# Shaping a minibinder against a recombinase family protein

The target is a recombinase family protein from Eubacteriales.

Target sequence: MEKELSSCRVWLYARIPGDYVGTMDSIKVCALQAHADGCTVVGSSTDEHCGWLLRPGYREMLRHIRKSEIDAVYICRMRHISRSEGRLFSFFRQLMKHGVKVVATEYNIEYRAANFKLGRKIDTYAARHQCAKPFGRRRTVPQEQYQQARHFAVMTANRPLVRGDESPKTP

Starting binder: MSENERIIQAGLRFLKETSEESEKENPSKERMEEALNLANYQAQRLMDRDDPMGDVILEAVLFISRALGLRVRFIKPQ

Backbone model:
């Protein structure tokens, strides 16, 4: 059985090189979301350097993961871990090995071991398509099916139910 | 009807169900998340089968998720 987030011990991580304020705001966003999810925050860490080798906060997080002390990791977006596909793959492999989930708060996405390749691809896709522009043309799919998906997405997103009220927004 | 087409229609139906719930006087966030994540599951199935409609349905799921603050899960639905 999958552990619900409300029973999870979680680690918060953020990294925006050269942007201390943004990094701290990202930790605040992760903390708020983790508390809203009912989680127990075990710890947090940050990194502020561009280089992969200067990541003591990331290494601290991995040490706790390897000791089976963490059930989920909260980040704002995947690029806080890395922009490199290979490094992201290595990260997800470690999480899979230890049964650790990732919550990406900017997109409100929860990843799991069974879907780490799909989740990584989707998170990269979402990050590139996070702008508010409408769906682009897709020549490789039937236009009717594409237009139906687009229609429901746009109609749903334009309902005032959660617009501007309770929807979390990331920095 | 092929298996891929059945999965596509299920995905589109769940997107429609999410939209219909959002139109109610008192929409349920939980019910919208349930429907949205069922649509996401169909997108995952299509992507595993290399059908490009998987990317289309996923894009719709992510767009809705972000607009309404709904949680998207990449796990098997319960």
């Amino acid at each position: 059985m999958e552990k619900e987030l409300s029973s999870c011990r979680v680690w918060l991580y953020a990294r925006i090189p050269g942007d201390y304020v943004g990094t701290m705001d990202s930790i605040k966003v992760c903390a708020l979301q983790a508390h809203a999810d009912g989680c127990t925050v075990v710890g947090s860490s940050t990194d502020e350097h561009c280089g992969w080798l200067l990541r003591p906060g990331y290494r601290e997080m991995l040490r706790h993961i390897r000791k089976s002390e963490i059930d989920a990791v909260y980040i704002c977006r995947m690029r806080h871990i890395s922009r490199s596909e290979g490094r992201l793959f290595s990260f997800f492999r470690q999480l899979m090995k230890h049964g650790v989930k990732v919550v990406a708060t900017e997109y409100n996405i929860e990843y799991r071991a069974a879907n780490f390749k799909l989740g990584r691809k989707i998170d990269t896709y979402a990050a590139r398509h996070q702008c508010a522009k409408p769906f682009g043309r897709r020549r490789t799919v039937p236009q009717e099916q594409y237009q139906q998906a687009r229609h429901f997405a746009v109609m749903t997103a334009n309902r005032p139910l959660v617009r501007g009220d309770e929807s979390p927004k990331t920095p | 009807m092929s298996e891929n087409e059945r999965i596509i229609q299920a995905g589109l139906r769940f997107l429609k169900e999410t939209s219909e719930e959002s139109e109610k006087e008192n929409p349920s966030k939980e019910r919208m998340e349930e429907a949205l994540n069922l649509a996401n599951y169909q997108a995952q199935r299509l992507m595993d089968r290399d059908d490009p409609m998987g990317d289309v349905i996923l894009e719709a799921v992510l767009f809705i998720s972000r607009a309404l603050g709904l949680r998207v899960r990449f796990i098997k639905p319960q």

Every binding outcome here is judged from a predicted structure, so structures and outcomes alike are computed rather than measured.

## Helix 3 and its surroundings

Problem: What does Pro52Lys/Leu58Ile/Phe74Lys, in the binder's helix 3 and strand, do to the starting design?

Solution: The predicted effect is negative. Neither version docks convincingly, so contacts offer no explanation. The starting design remains the template, the best design so far, on which each mutant is built.

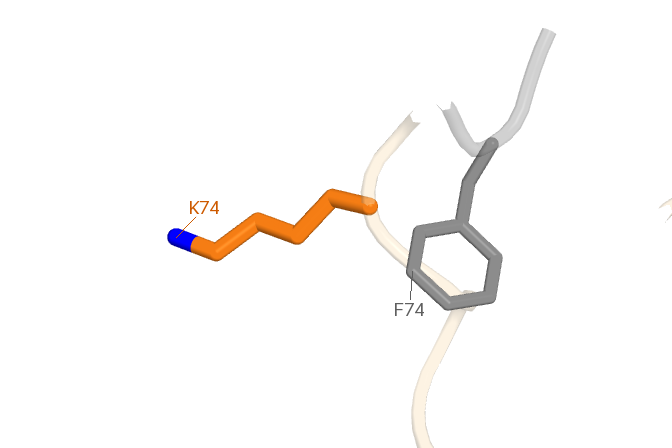
Phe74Lys, with the old side chain gray and the new one orange; target residues, blue elsewhere, are too distant to draw. These views use one predicted model apiece and draw its polar contacts as dashes; the discussion ignores those that don't recur across predictions.

Problem: How does Ser19Trp/Met53Trp/Ala67Met fare, with larger side chains on helices 1 and 3?

Solution: This mutant also has a negative predicted effect. The binder still finds no reliable position on the target.

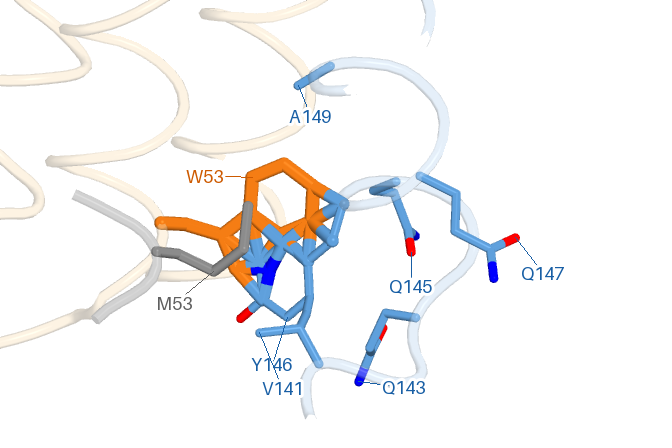
Met53Trp near target Val141, Gln145 and Tyr146.

Problem: What about aromatic rings along helix 3, with Met53Tyr/Val56Trp/Ala60Tyr?

Solution: Again the prediction is negative, and the placement is too uncertain to say why.

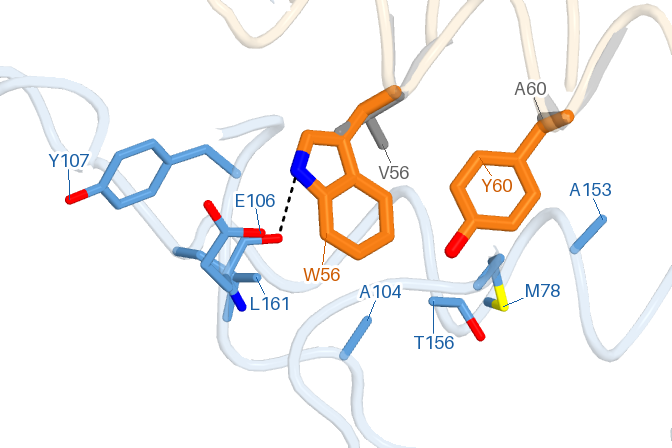
Val56Trp/Ala60Tyr in the mutant's pose, with target Tyr107, Ala153 and Thr156.

Problem: What follows from Asn40Ala/Asp48Ala/Leu68Trp, across helices 2 and 3?

Solution: The predicted effect is strongly positive, and this mutant becomes the template. The binder now has a defined position. Its Trp68 rests against target Thr156, Arg159 and Pro160 and hydrogen-bonds to the Thr156 backbone. Tryptophan suits such a site, offering both a broad ring and a hydrogen-bond donor. Neither alanine contacts the target consistently, but the substitutions arrive together, so Trp68 cannot take sole credit.

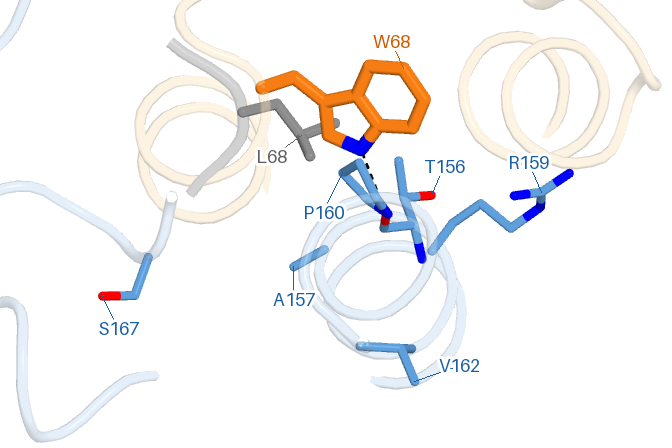
Leu68Trp beside target Thr156, Arg159 and Pro160.

## Around target Phe152 and Arg159

Problem: How does Lys24Glu, a charge reversal in a binder loop, affect the design?

Solution: Its predicted effect is strongly negative. Binder Lys24 only grazes target Arg159, yet the mutant loses reliable docking. The contacts do not explain this, since glutamate would ordinarily suit a nearby arginine.

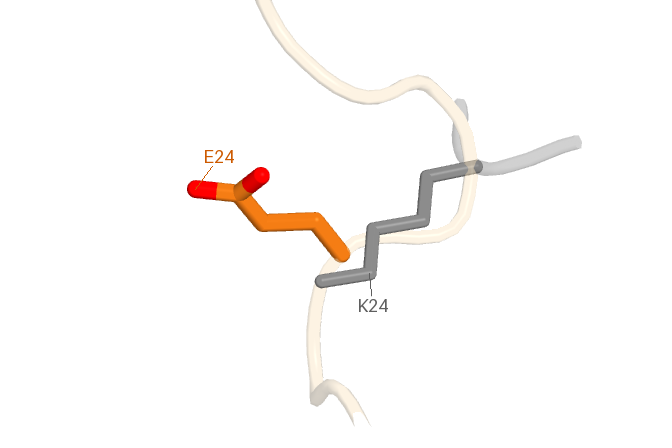
Lys24Glu overlaid on the template's pose, with no target residue near enough to draw.

Problem: What happens with Lys16Tyr/Gln44Ser/Ile64Tyr, one substitution per helix?

Solution: The prediction is sharply negative. In the template, Lys16 lies against target Phe152, Gln44 against target Leu118, and Ile64 against target Ala153 and Thr156. The mutant cannot be placed with confidence. Tyrosine may crowd position 64, though any of the three could be responsible.

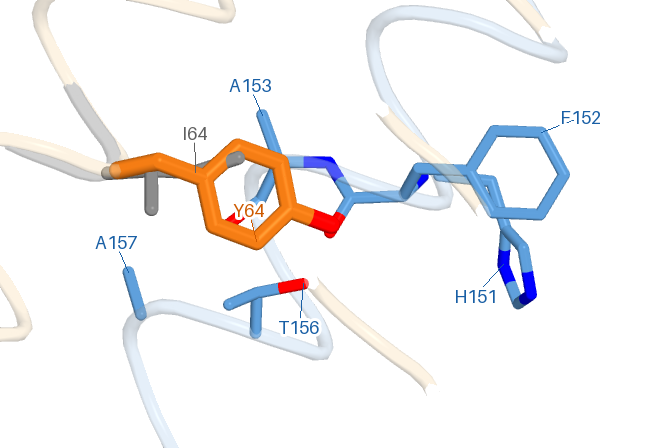
Ile64Tyr overlaid on the template's pose, near target Phe152, Ala153 and Thr156.

Problem: Where does Ser19Thr/Asp55Gly/Arg73Gln lead, spanning helix 1, helix 3 and the strand?

Solution: A large negative effect is predicted. Binder Thr19 keeps serine's contact with target Phe152 and adds hydrogen bonds to that residue's backbone and to target Thr156. However, Gly55 gives up a salt bridge to target Lys121, and Gln73 replaces a salt bridge to target Glu110 with a hydrogen bond. The lost charge pairs plausibly outweigh the gains.

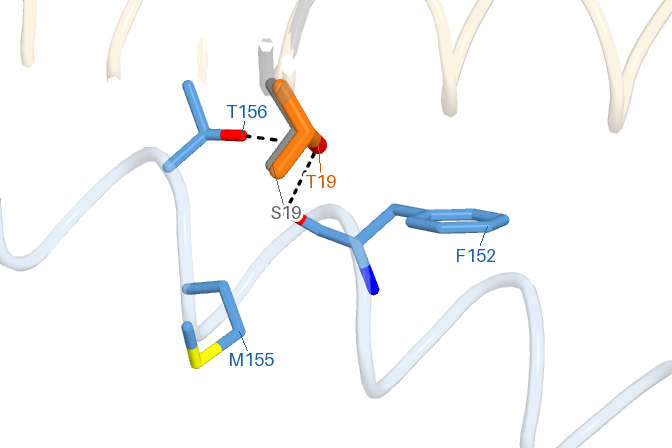
Ser19Thr with target Phe152, Met155 and Thr156.

## The middle of helix 3

Problem: What comes of Glu34Arg/Leu36Ile/Phe63Asn, in helices 2 and 3?

Solution: The predicted effect is positive, and all three substitutions enter the template. Binder Phe63 touches target Pro134, Ala153, Val154 and Ala157, whereas Asn63 keeps the Pro134 contact and hydrogen-bonds to target Tyr125. Binder Arg66 also gains a salt bridge to target Glu106. A smaller, polar residue may let the helix settle better. Positions 34 and 36 make no lasting target contact, but could contribute indirectly.

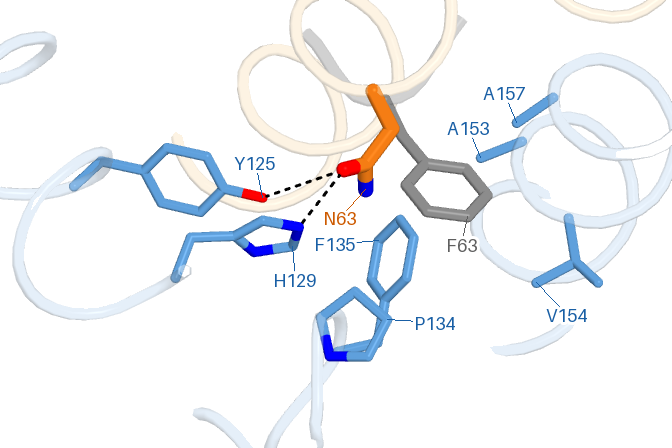
Phe63Asn among target Tyr125, Pro134, Ala153 and Val154.

Problem: How does the template respond to Leu58Tyr/Asn63His/Gln78Glu, in helix 3 and the tail?

Solution: The predicted response is strongly negative. Beforehand, Leu58 sits against target Lys121 and Ile122, Asn63 bonds to target Tyr125, and Gln78 brushes target Asn115 and Leu118. Afterwards, no dependable docking remains. The larger rings may fit poorly, but neither is tested alone.

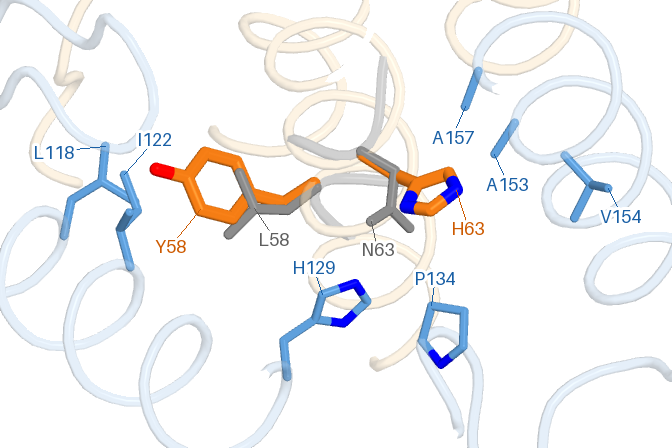
Leu58Tyr/Asn63His overlaid on the template's pose, near target Leu118, Ile122 and Pro134.

Problem: What does Leu58Met, in helix 3, do by itself?

Solution: It has a positive predicted effect and is carried forward. Binder residue 58 moves from target Lys121 and Ile122 to target Phe135, which binder Met47 now also touches. Target Arg139 gains a salt bridge with binder Asp50 and contact with binder Pro52, while some contacts with target Asn108 and Ile109 disappear. Methionine's flexible, unbranched chain probably reaches the aromatic ring more easily than leucine does.

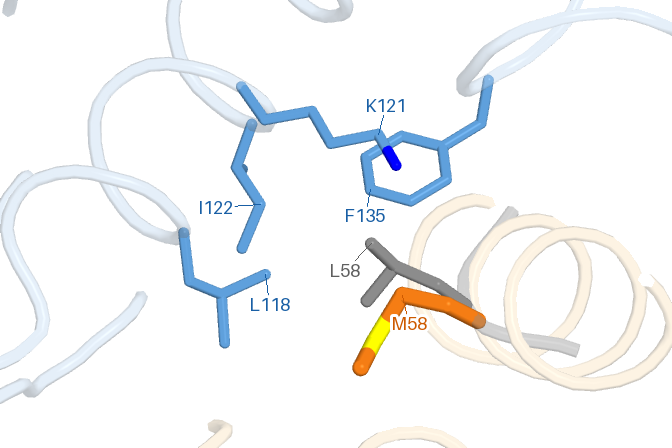
Leu58Met with target Lys121, Ile122 and Phe135.

## The strand and its adjoining loops

Problem: What is the effect of Arg71Ser, just before the binder's strand?

Solution: It is predicted to be strongly negative. Binder Arg71 forms salt bridges with target Asp37 and Glu110, hydrogen-bonds to target Asn108 and leans on target Ile109. With serine, docking becomes uncertain. This lone substitution suggests that the acidic patch needs arginine's reach and charge.

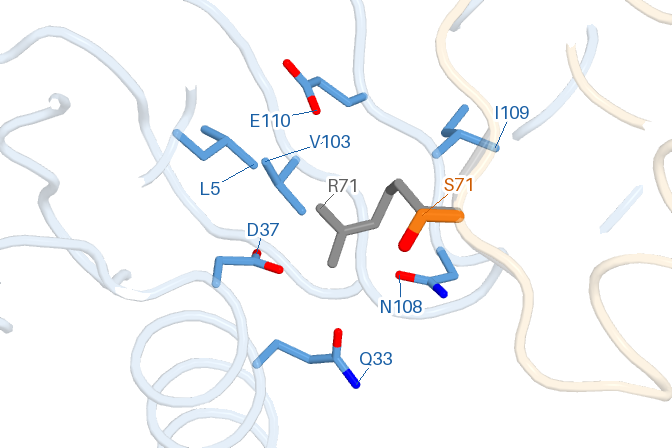
Arg71Ser overlaid on the template's pose, near target Asp37, Asn108 and Glu110.

Problem: How does Leu70Ile/Val72Ile/Pro77Ile play out in and around the strand?

Solution: The computed effect is negative by a wide margin. Binder Ile72 preserves backbone pairing with target Asn108 and Glu110 and adds contact with target Ile109. Ile70 loses a backbone hydrogen bond to target Asn108, and position 77 stays unengaged. Farther away, helix 1 gains contacts with target Thr156, but Met47 and Met58 leave target Phe135 and Asp50 loses target Arg139. These distant losses may account for the result.

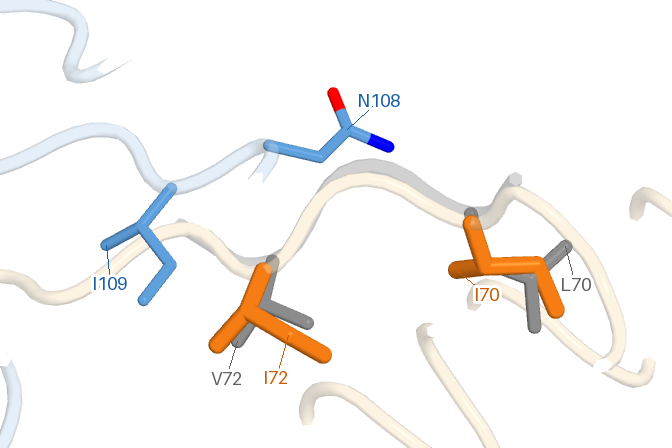
Leu70Ile/Val72Ile beside target Asn108 and Ile109.

Problem: What happens when Arg73Asp reverses a charge on the strand?

Solution: A strongly negative effect is predicted. The template's Arg73 forms a salt bridge with target Glu110, and the mutant has no trustworthy placement. Aspartate would face a like charge, making repulsion a reasonable explanation.

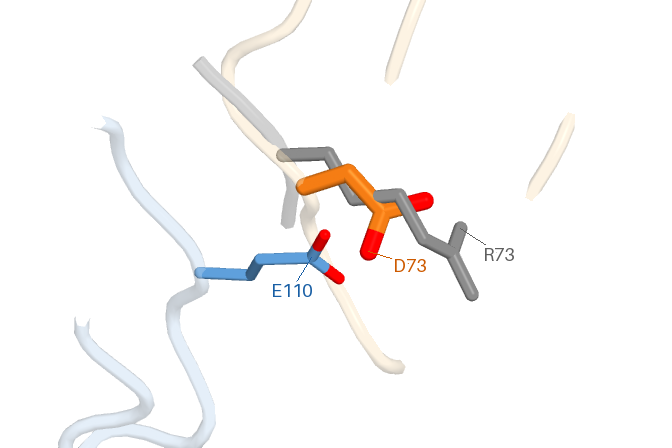
Arg73Asp overlaid on the template's pose, with target Glu110.

## Across the helices and strand

Problem: How does Lys16Arg/Met53Leu/Arg71Gln compare, altering helices 1 and 3 and the loop before the strand?

Solution: Its predicted effect is heavily negative. In the template, Lys16 meets target Phe152, Met53 meets target Val141 and Gln145, and Arg71 pairs with target Asp37 and Glu110. The mutant no longer docks reliably. Given Arg71Ser, losing that charge is a likely contributor.

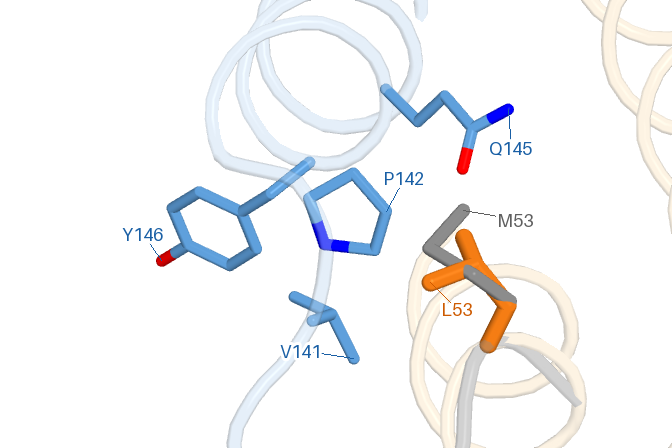
Met53Leu overlaid on the template's pose, near target Val141, Gln145 and Tyr146.

Problem: What does Ser22Thr/Met58Gln/Arg73Glu do across helix 1, helix 3 and the strand?

Solution: The prediction is strongly negative. Binder Thr22 still engages target Arg159, but Gln58 loses target Phe135 and Glu73 loses target Glu110. The binder shifts, bringing its Ala48 and Asp50 to target Asn108 while its Ser19 leaves target Phe152. A polar residue at 58 and an acid at 73 are both suspects, consistent with the single substitutions there.

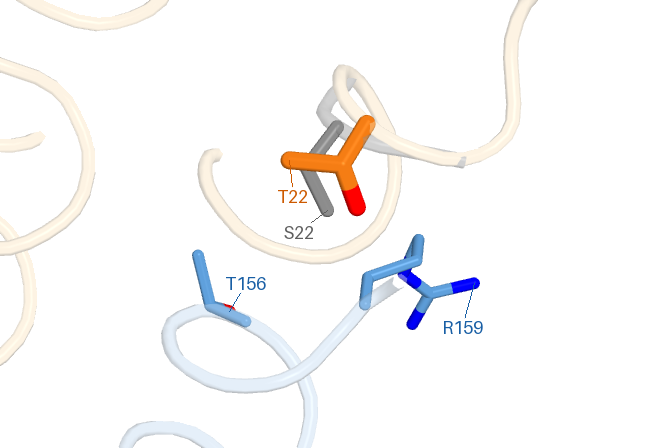
Ser22Thr in the mutant's pose, with target Thr156 and Arg159.

## The whole interface

The best design overall is the Leu58Met mutant, which also carries Asn40Ala/Asp48Ala/Leu68Trp and Glu34Arg/Leu36Ile/Phe63Asn. Its predicted effect relative to the start is strongly positive, and its interface is modelled with confidence.

Final binder: MSENERIIQAGLRFLKETSEESEKENPSKERMERAINLAAYQAQRLMARDDPMGDVIMEAVLNISRAWGLRVRFIKPQ

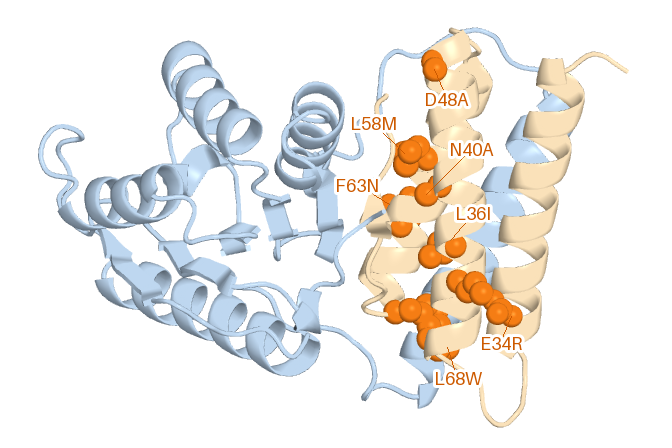
The final complex, with the target pale blue, the binder pale orange and side chains that differ from the start as orange spheres.

The predictions favor long, positive side chains at binder positions 71 and 73: arginines facing the acidic patch of target Asp37 and Glu110. They also favor flexible, nonpolar methionine at 58, against target Phe135. Single substitutions support all three choices.

Grouped substitutions suggest a broad aromatic ring at 68, beside target Thr156 and Pro160, a small hydrogen-bonding residue at 63, facing target Tyr125, and an acid at 55, paired with target Lys121. Binder Val72 and Phe74 add backbone pairing with target Glu110, while helix 1 covers target Phe152.

The predictions argue against shortening and neutralizing Arg71 or placing an acid at 73 or 24. More tentatively, they disfavor tyrosine at 58 or 64, and changes that pull the binder away from target Phe135 and Arg139, even when they add contacts elsewhere.